Designing a minibinder against a bacterial ACT domain-containing protein

The surface that the binder covers on this bacterial ACT domain-containing protein consists of a β-strand, a short helix and the loops around them. It mixes hydrophobic side chains with small polar ones. All structures and binding outcomes here are computational estimates, and none has been measured.

Target sequence: MTRALRFSRVPGSFAISRLAAHAAVPEWALRGLFFSVTSTGEELSIVCAGAQVPAEIVHENGWACLKLHGPFPFSETGILASFVRPLSERAIPIFAVSTFDTDYVLVKEEWVEKAVQALREAGHEEAQGQNP

Starting sequence of the 75-residue binder: GKYEKEDDVEYEAEEREGDKLVAGSYRKKNGLAHARFPVFDLKTGEEIPGVYNATFTPDNADEQFRHVLKVLAKQ

Here is the predicted structure of the unmutated complex.
Amino acid sequence: MTRALRFSRVPGSFAISRLAAHAAVPEWALRGLFFSVTSTGEELSIVCAGAQVPAEIVHENGWACLKLHGPFPFSETGILASFVRPLSERAIPIFAVSTFDTDYVLVKEEWVEKAVQALREAGHEEAQGQNP
Amino acid sequence: GKYEKEDDVEYEAEEREGDKLVAGSYRKKNGLAHARFPVFDLKTGEEIPGVYNATFTPDNADEQFRHVLKVLAKQ
Repeated sequence: MTRALRFSRVPGSFAISRLAAHAAVPEWALRGLFFSVTSTGEELSIVCAGAQVPAEIVHENGWACLKLHGPFPFSETGILASFVRPLSERAIPIFAVSTFDTDYVLVKEEWVEKAVQALREAGHEEAQGQNP
Repeated sequence: GKYEKEDDVEYEAEEREGDKLVAGSYRKKNGLAHARFPVFDLKTGEEIPGVYNATFTPDNADEQFRHVLKVLAKQ
């Protein structure tokens, strides 16, 4: 049996943006209560609230964000895989963000109810009282 | 690096603007720097809820880390 994970929905609607490699992280990316920034030698990838992304930036709006409740030690394996497998089995597209403490999985808003149901059917538990 | 087992070494810095403190840290592991930026309201002493995450390549990690610290503190 896969370990039962707890998760919750992060309030808000998110965007995934792509900027040039080694670009300085822009101020708009860092506003609000949630961001994830990944700077590589090939791109600057940003997850933040969609309303703050300038129109000229290459981005995709309309993402809901699911938080896995951690923390998980770096040595623990299979956590993200077991969480996203039910989504993959139902062909739900995802965008995953790993942080120091845990993982977040973004799904398009039109799929979020199907995603939550799939996670519950796999034995995972949505947390009650998702307050900011 | 002179320490082969320094994957868990945590680099820390703070940036303060008025009553706002950003107490950031990053850890270099496997060619990447993984950073977090907890934010505190100094009037209350409480951490402001939020998830502030970044991952940088090692060649610009400290520069980007310090940039994010300063921007967050001024917001």

The target's strand runs from F34 to S39, and its helix includes E27 and L30. The starting binder has no reliably predicted position on the target. Each candidate is made from the working design, the best sequence so far, and is compared with it. Substitutions always refer to the binder.

The first candidate combines V51I and N53H, and scores about level with the starting design. Both positions lie on the binder's sixth strand, where valine gains a carbon and an amide becomes a ring. Neither sequence docks convincingly, so there are no contacts to compare, and the start remains the working design.

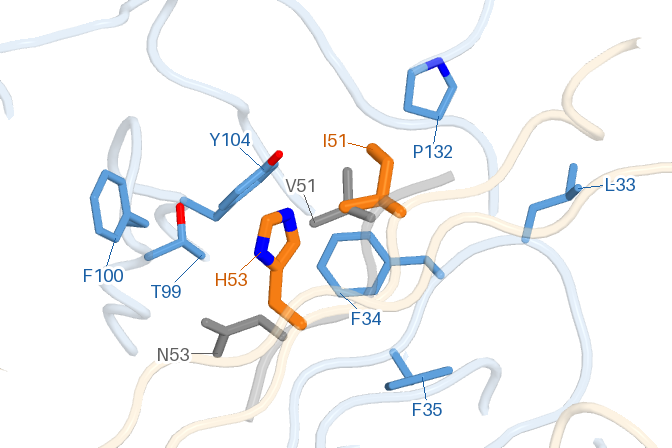
Binder substitutions V51I and N53H near target L33, F34, F35 and Y104, with old side chains gray, new ones orange and target residues blue. In every panel, a dashed line is a polar contact in that particular model; some don't hold up in repeat predictions, and the text doesn't count them.

V51T together with F56W is inferior by the score. On the same strand, threonine replaces one of valine's methyl groups with a hydroxyl, and tryptophan enlarges an aromatic side chain. The binder's placement is still uncertain, so contacts cannot explain the decline.

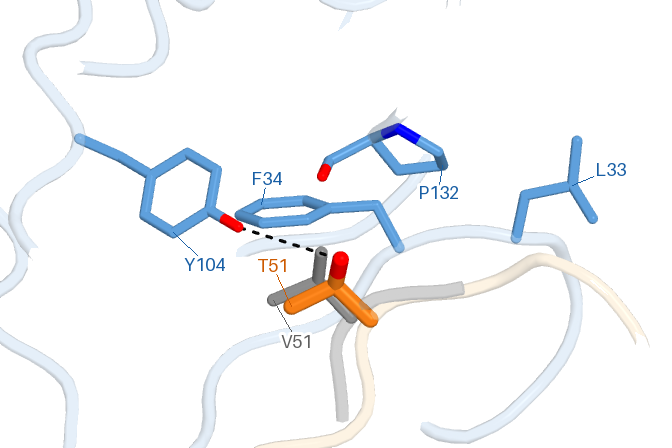
Binder substitution V51T with target L33, F34, Y104 and P132.

Pairing G50F with N53L is predicted to be harmful. A flexible loop glycine becomes a bulky aromatic residue, and a polar strand residue becomes hydrophobic. The extra nonpolar surface yields no dependable complex, and the starting sequence stays in place.

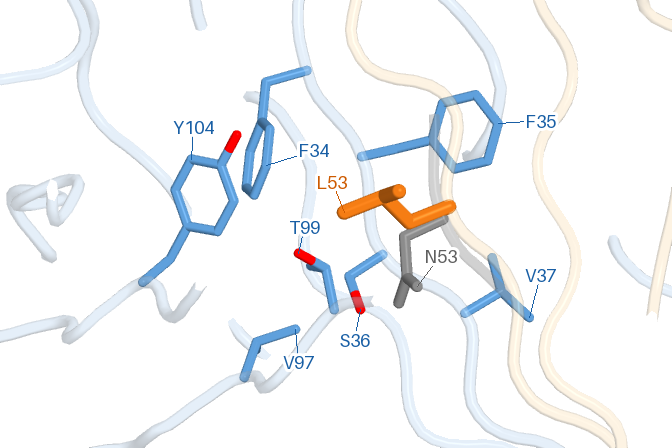
Binder substitution N53L with target F35, S36, V37 and T99.

The candidate with L32R and T57P is superior by the score. The binder now has a well-defined position. Its R32, on the third strand, hydrogen-bonds to the backbone of target S39 and rests against target T40, while its P57, in the loop after the sixth strand, also lies against S39. Arginine offers hydrogen-bond donors that leucine lacks, and proline may stiffen the loop, though their effects cannot be separated. In this model, the binder's sixth strand pairs with the target's strand through backbone hydrogen bonds. This becomes the working design.

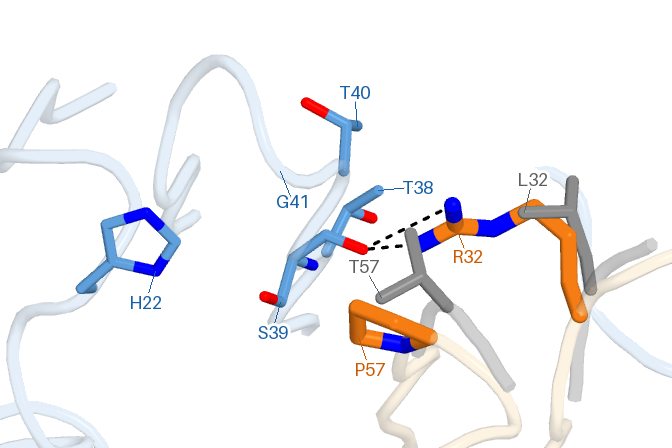
Binder substitutions L32R and T57P with target T38, S39 and T40.

F56M, made alone, is predicted to be harmful. The binder's phenylalanine only grazes target V25 and S39, yet with methionine the complex is no longer reliably modelled. Such light contacts explain little. The ring may instead help hold the binder's own strand in shape.

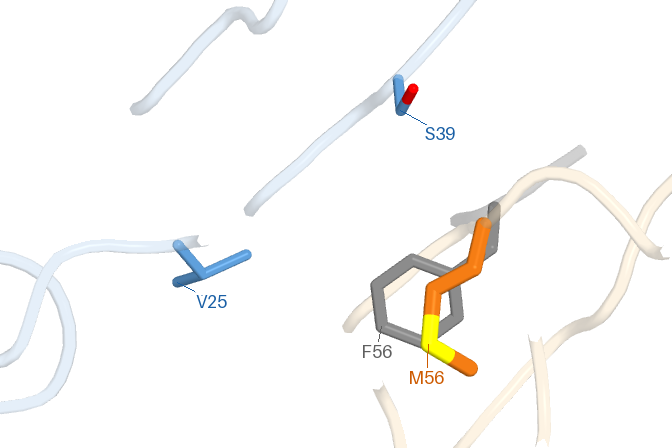
Binder substitution F56M with target V25 and S39.

P49A plus N53S proves inferior by the score. In the working design, the binder's loop residue P49 leans on target N131, while its N53 makes backbone hydrogen bonds with target F35 and V37 and touches T99. The candidate has no trustworthy placement. Serine could make the same backbone bonds, so the cause may be its shorter side chain, a looser loop without proline, or both.

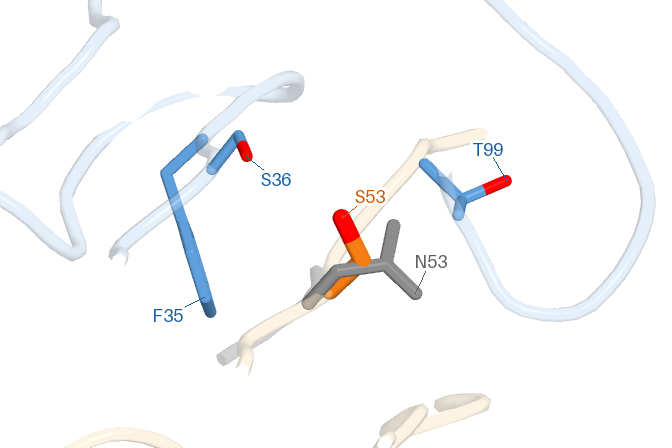
Binder substitution N53S with target F35, S36 and T99.

For V51F with P57R, the prediction is that the pair is harmful. The binder's V51 bonds through its backbone to target L33 and F35, and its side chain nestles among target F34, Y104 and P132. At the strand's other end, binder P57 meets target S39. A ring might crowd the first site, and arginine gives up proline's rigidity at the second. Either could account for the loss of a defined complex.

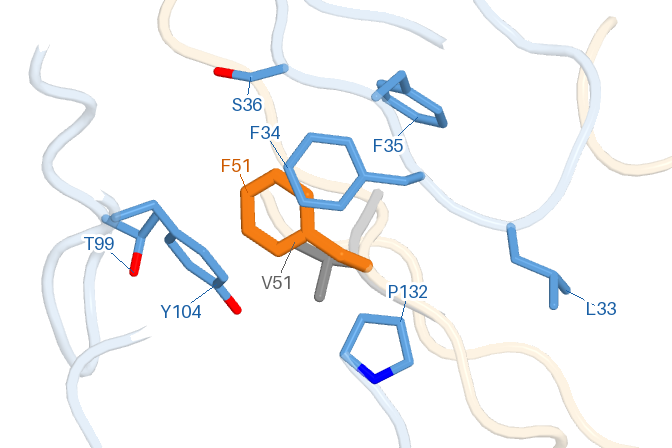
Binder substitution V51F with target F34, Y104 and P132.

Combining P49W and P57L gives a candidate that is inferior by the score. It removes the prolines at both ends of the pairing strand, which sit against target N131 and S39, and the binder no longer settles into a clear position. Larger hydrophobic residues may be poor stand-ins for proline's backbone constraint. The working design still differs from the start only by L32R and T57P.

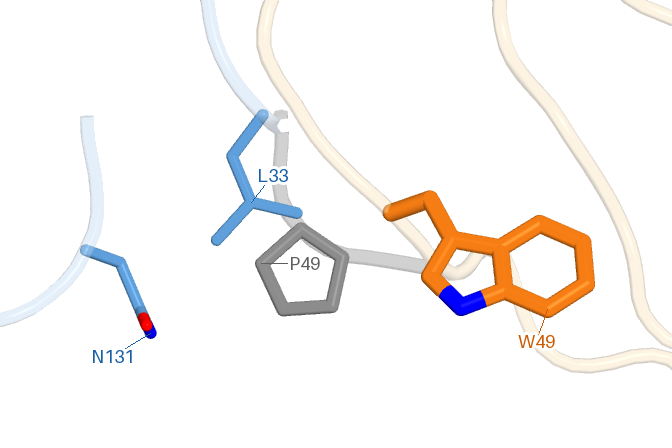
Binder substitution P49W with target L33 and N131.

Y52R together with V68I is far superior by the score. On the binder's pairing strand, Y52 lies against target L33 and F35, whereas R52 keeps only F35. On the binder's helix, I68 meets target V25 and L30 just as valine does. Elsewhere, binder K29 loses its packing against target F74. These contacts do not explain so large a gain. Isoleucine's extra carbon may fill the hydrophobic patch more snugly, and arginine's long stem can lie along an aromatic ring, but neither is tested alone. Both are carried into the working design.

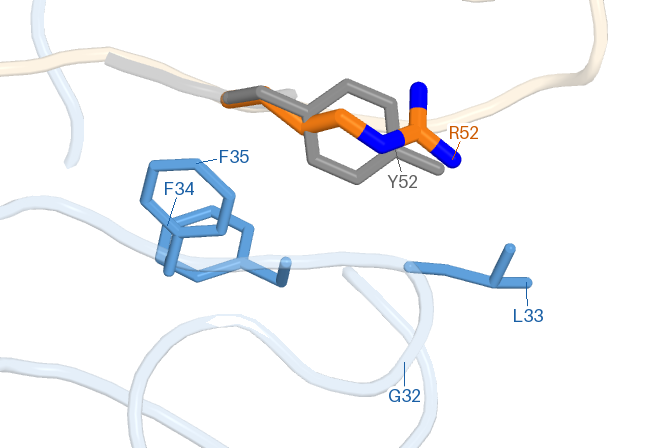
Binder substitution Y52R with target L33 and F35.

The combination of F37I and R52F is predicted to be very harmful. The binder's F37, in a loop, and its R52 both press on target F35, and after the change no reliable complex remains. Since both replacements are hydrophobic, the shape of the side chains around F35 probably matters, and nonpolar character alone seems insufficient.

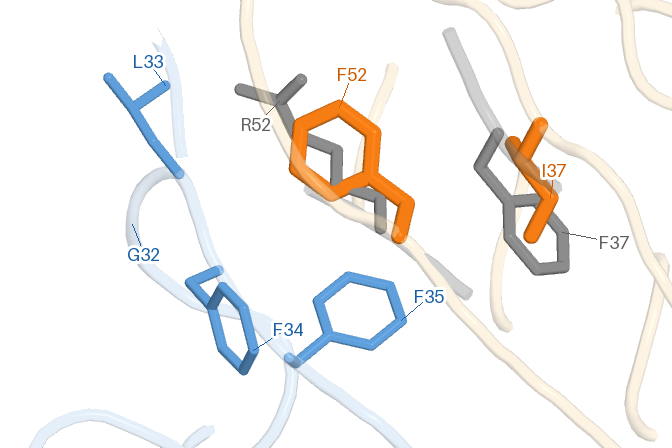
Binder substitutions F37I and R52F with target L33, F34 and F35.

R52Y with A54I comes out far inferior by the score. In the working design, binder R52 contacts target F35 and binder A54 contacts target V37, but this candidate cannot be placed with confidence. Tyrosine at 52 allows docking in an earlier design, which casts suspicion on isoleucine crowding a space suited to alanine. Undoing Y52R may contribute as well.

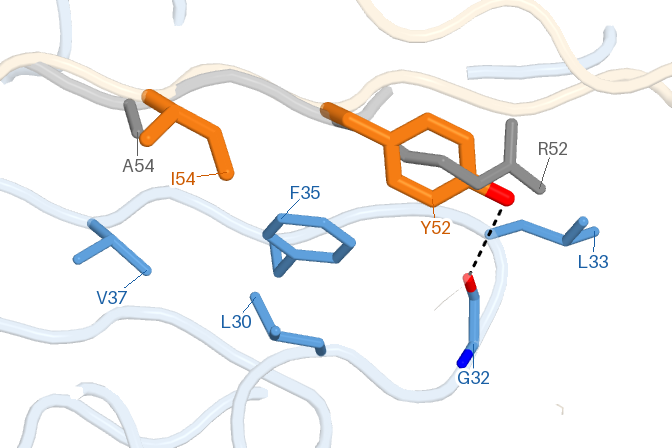
Binder substitutions R52Y and A54I with target L33, F35 and V37.

Making T55D and L72F together is predicted to be harmless, with no clear gain. On the binder's strand, D55 keeps threonine's backbone bonds to target V37 and S39 and adds contact with T38. On its helix, F72 keeps leucine's contacts with target L30 and F35 and also reaches L33. Binder R52 picks up packing and hydrogen bonds with target L33, plus a backbone bond to F35. Meanwhile, binder V51 loses its backbone bond to L33, and binder N53 and A54 lose contact with target T99 and V37, respectively. Gains and losses appear to cancel, and the working design is unchanged.

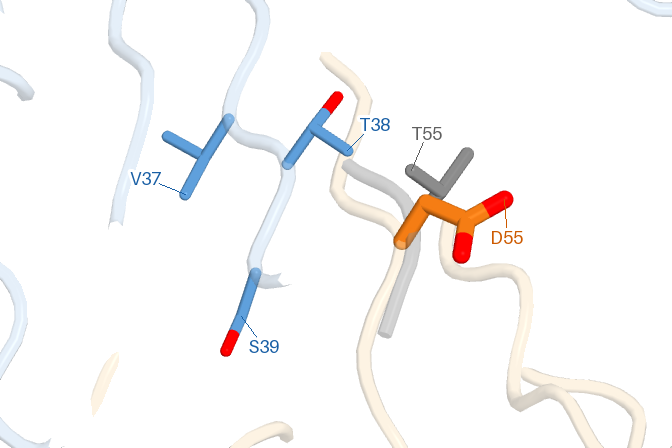
Binder substitution T55D with target V37, T38 and S39.

G50I alongside F56Q is predicted to be strongly harmful. Binder G50 only brushes target L33, as binder F56 does target S39, yet the candidate has no dependable docking position. The cause may lie within the binder, since glycine permits loop conformations that isoleucine resists and glutamine cannot pack like an aromatic ring.

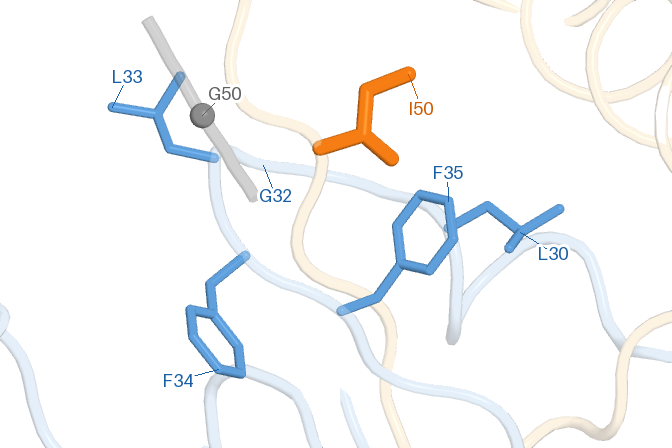
Binder substitution G50I, laid onto the earlier design's pose, with target L33, F34 and F35.

The candidate carrying K29R and R32I is inferior by the score, although it stays docked. Position 29, on the binder's second strand, just skims target F74 with either side chain. Binder I32 cannot make arginine's hydrogen bond to the target S39 backbone and has no consistent target contact, while binder Q75 loses its packing on target L30. The missing hydrogen bond is the likeliest cause, though R32I is not tested alone.

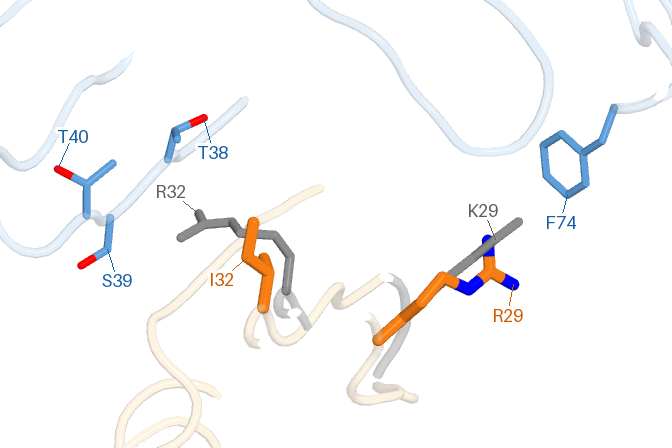
Binder substitutions K29R and R32I with target S39, T40 and F74.

With F37H and F56V, the candidate is much inferior by the score. Binder F37 rests on target F35, and binder F56 has only a glancing contact with target S39. Once one ring is made more polar and the other removed, the model no longer places the binder reliably. This fits a need for phenylalanine at either position or both.

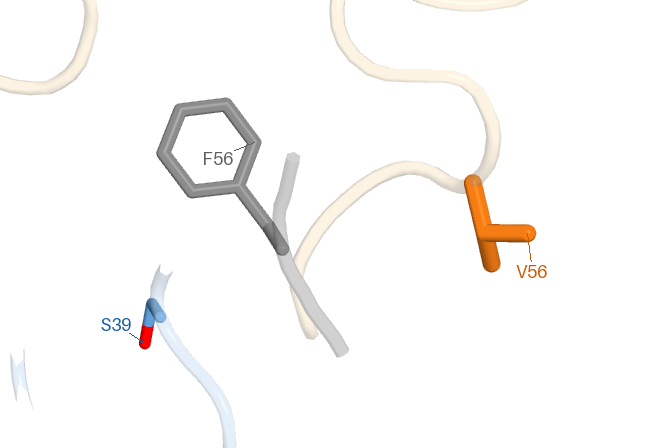
Binder substitution F56V, laid onto the earlier design's pose, with target S39.

L72M on its own is predicted to be helpful. Methionine on the binder's helix touches target L30 and F35, just as leucine does, and binder N53 loses its contact with target T99. The contacts alone do not explain the improvement. A flexible, unbranched chain may fit here more comfortably than branched leucine or the rigid phenylalanine tried alongside T55D. M72 joins the working design.

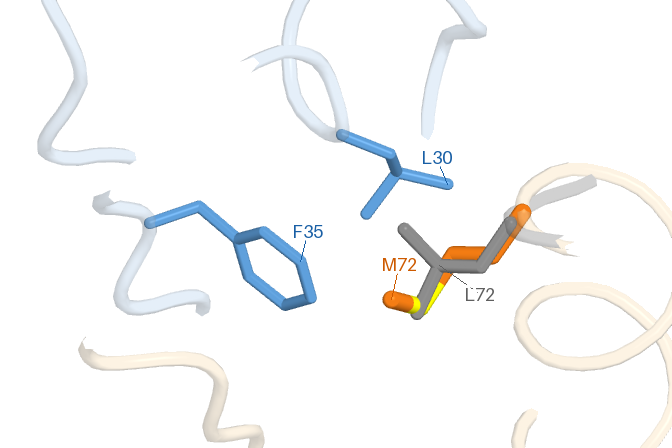
Binder substitution L72M with target L30 and F35.

D59E is predicted to be harmless, scoring about the same as the working design. It lengthens an acidic side chain in a binder loop, and neither version makes lasting contact with the target, which probably explains the lack of effect. Aspartate is kept.

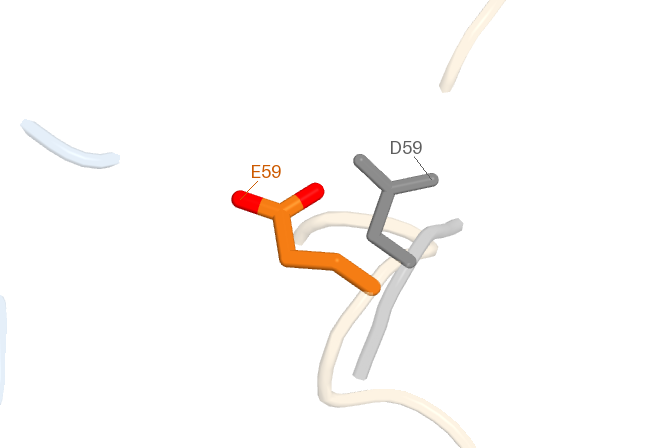
Binder substitution D59E, with no target residue close enough to be drawn.

The best design overall carries L32R, Y52R, T57P, V68I and L72M. It is far superior to the start by the score, and its interface is predicted with confidence.

Final sequence: GKYEKEDDVEYEAEEREGDKLVAGSYRKKNGRAHARFPVFDLKTGEEIPGVRNATFPPDNADEQFRHILKVMAKQ

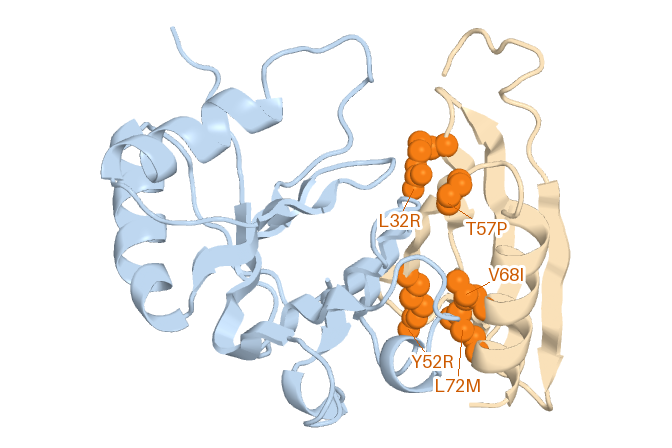
The whole final complex, with the target pale blue, the binder pale orange and side chains that differ from the start as orange spheres.

Against this target, the predictions favor a binder that pairs one strand with the target's strand and lays a helix over the neighboring hydrophobic patch. Binder V51, N53 and T55 supply the backbone hydrogen bonds along target L33 to S39. The favored side chains are a compact hydrophobic valine at 51 against target F34, Y104 and P132, an asparagine at 53 that hydrogen-bonds to target S36, and a small alanine at 54 against target V37. Binder R52 and F37 cover target F35, prolines at 49 and 57 flank the strand, and binder R32 reaches the target S39 backbone.

On the binder's helix, the models favor aliphatic side chains: I68 against target V25 and L30, V71 against E27 and L30, and a flexible M72 against L30 and F35. Around them, binder H67 and Q75 hydrogen-bond to the backbone of target V25 and E27, respectively.

The predictions argue against replacing binder F56, despite its slight contact with the target. They also discourage large side chains at binder positions 50, 51 and 54, and the loss of F37, R32 or the flanking prolines, although those warnings rest on paired substitutions and are less certain.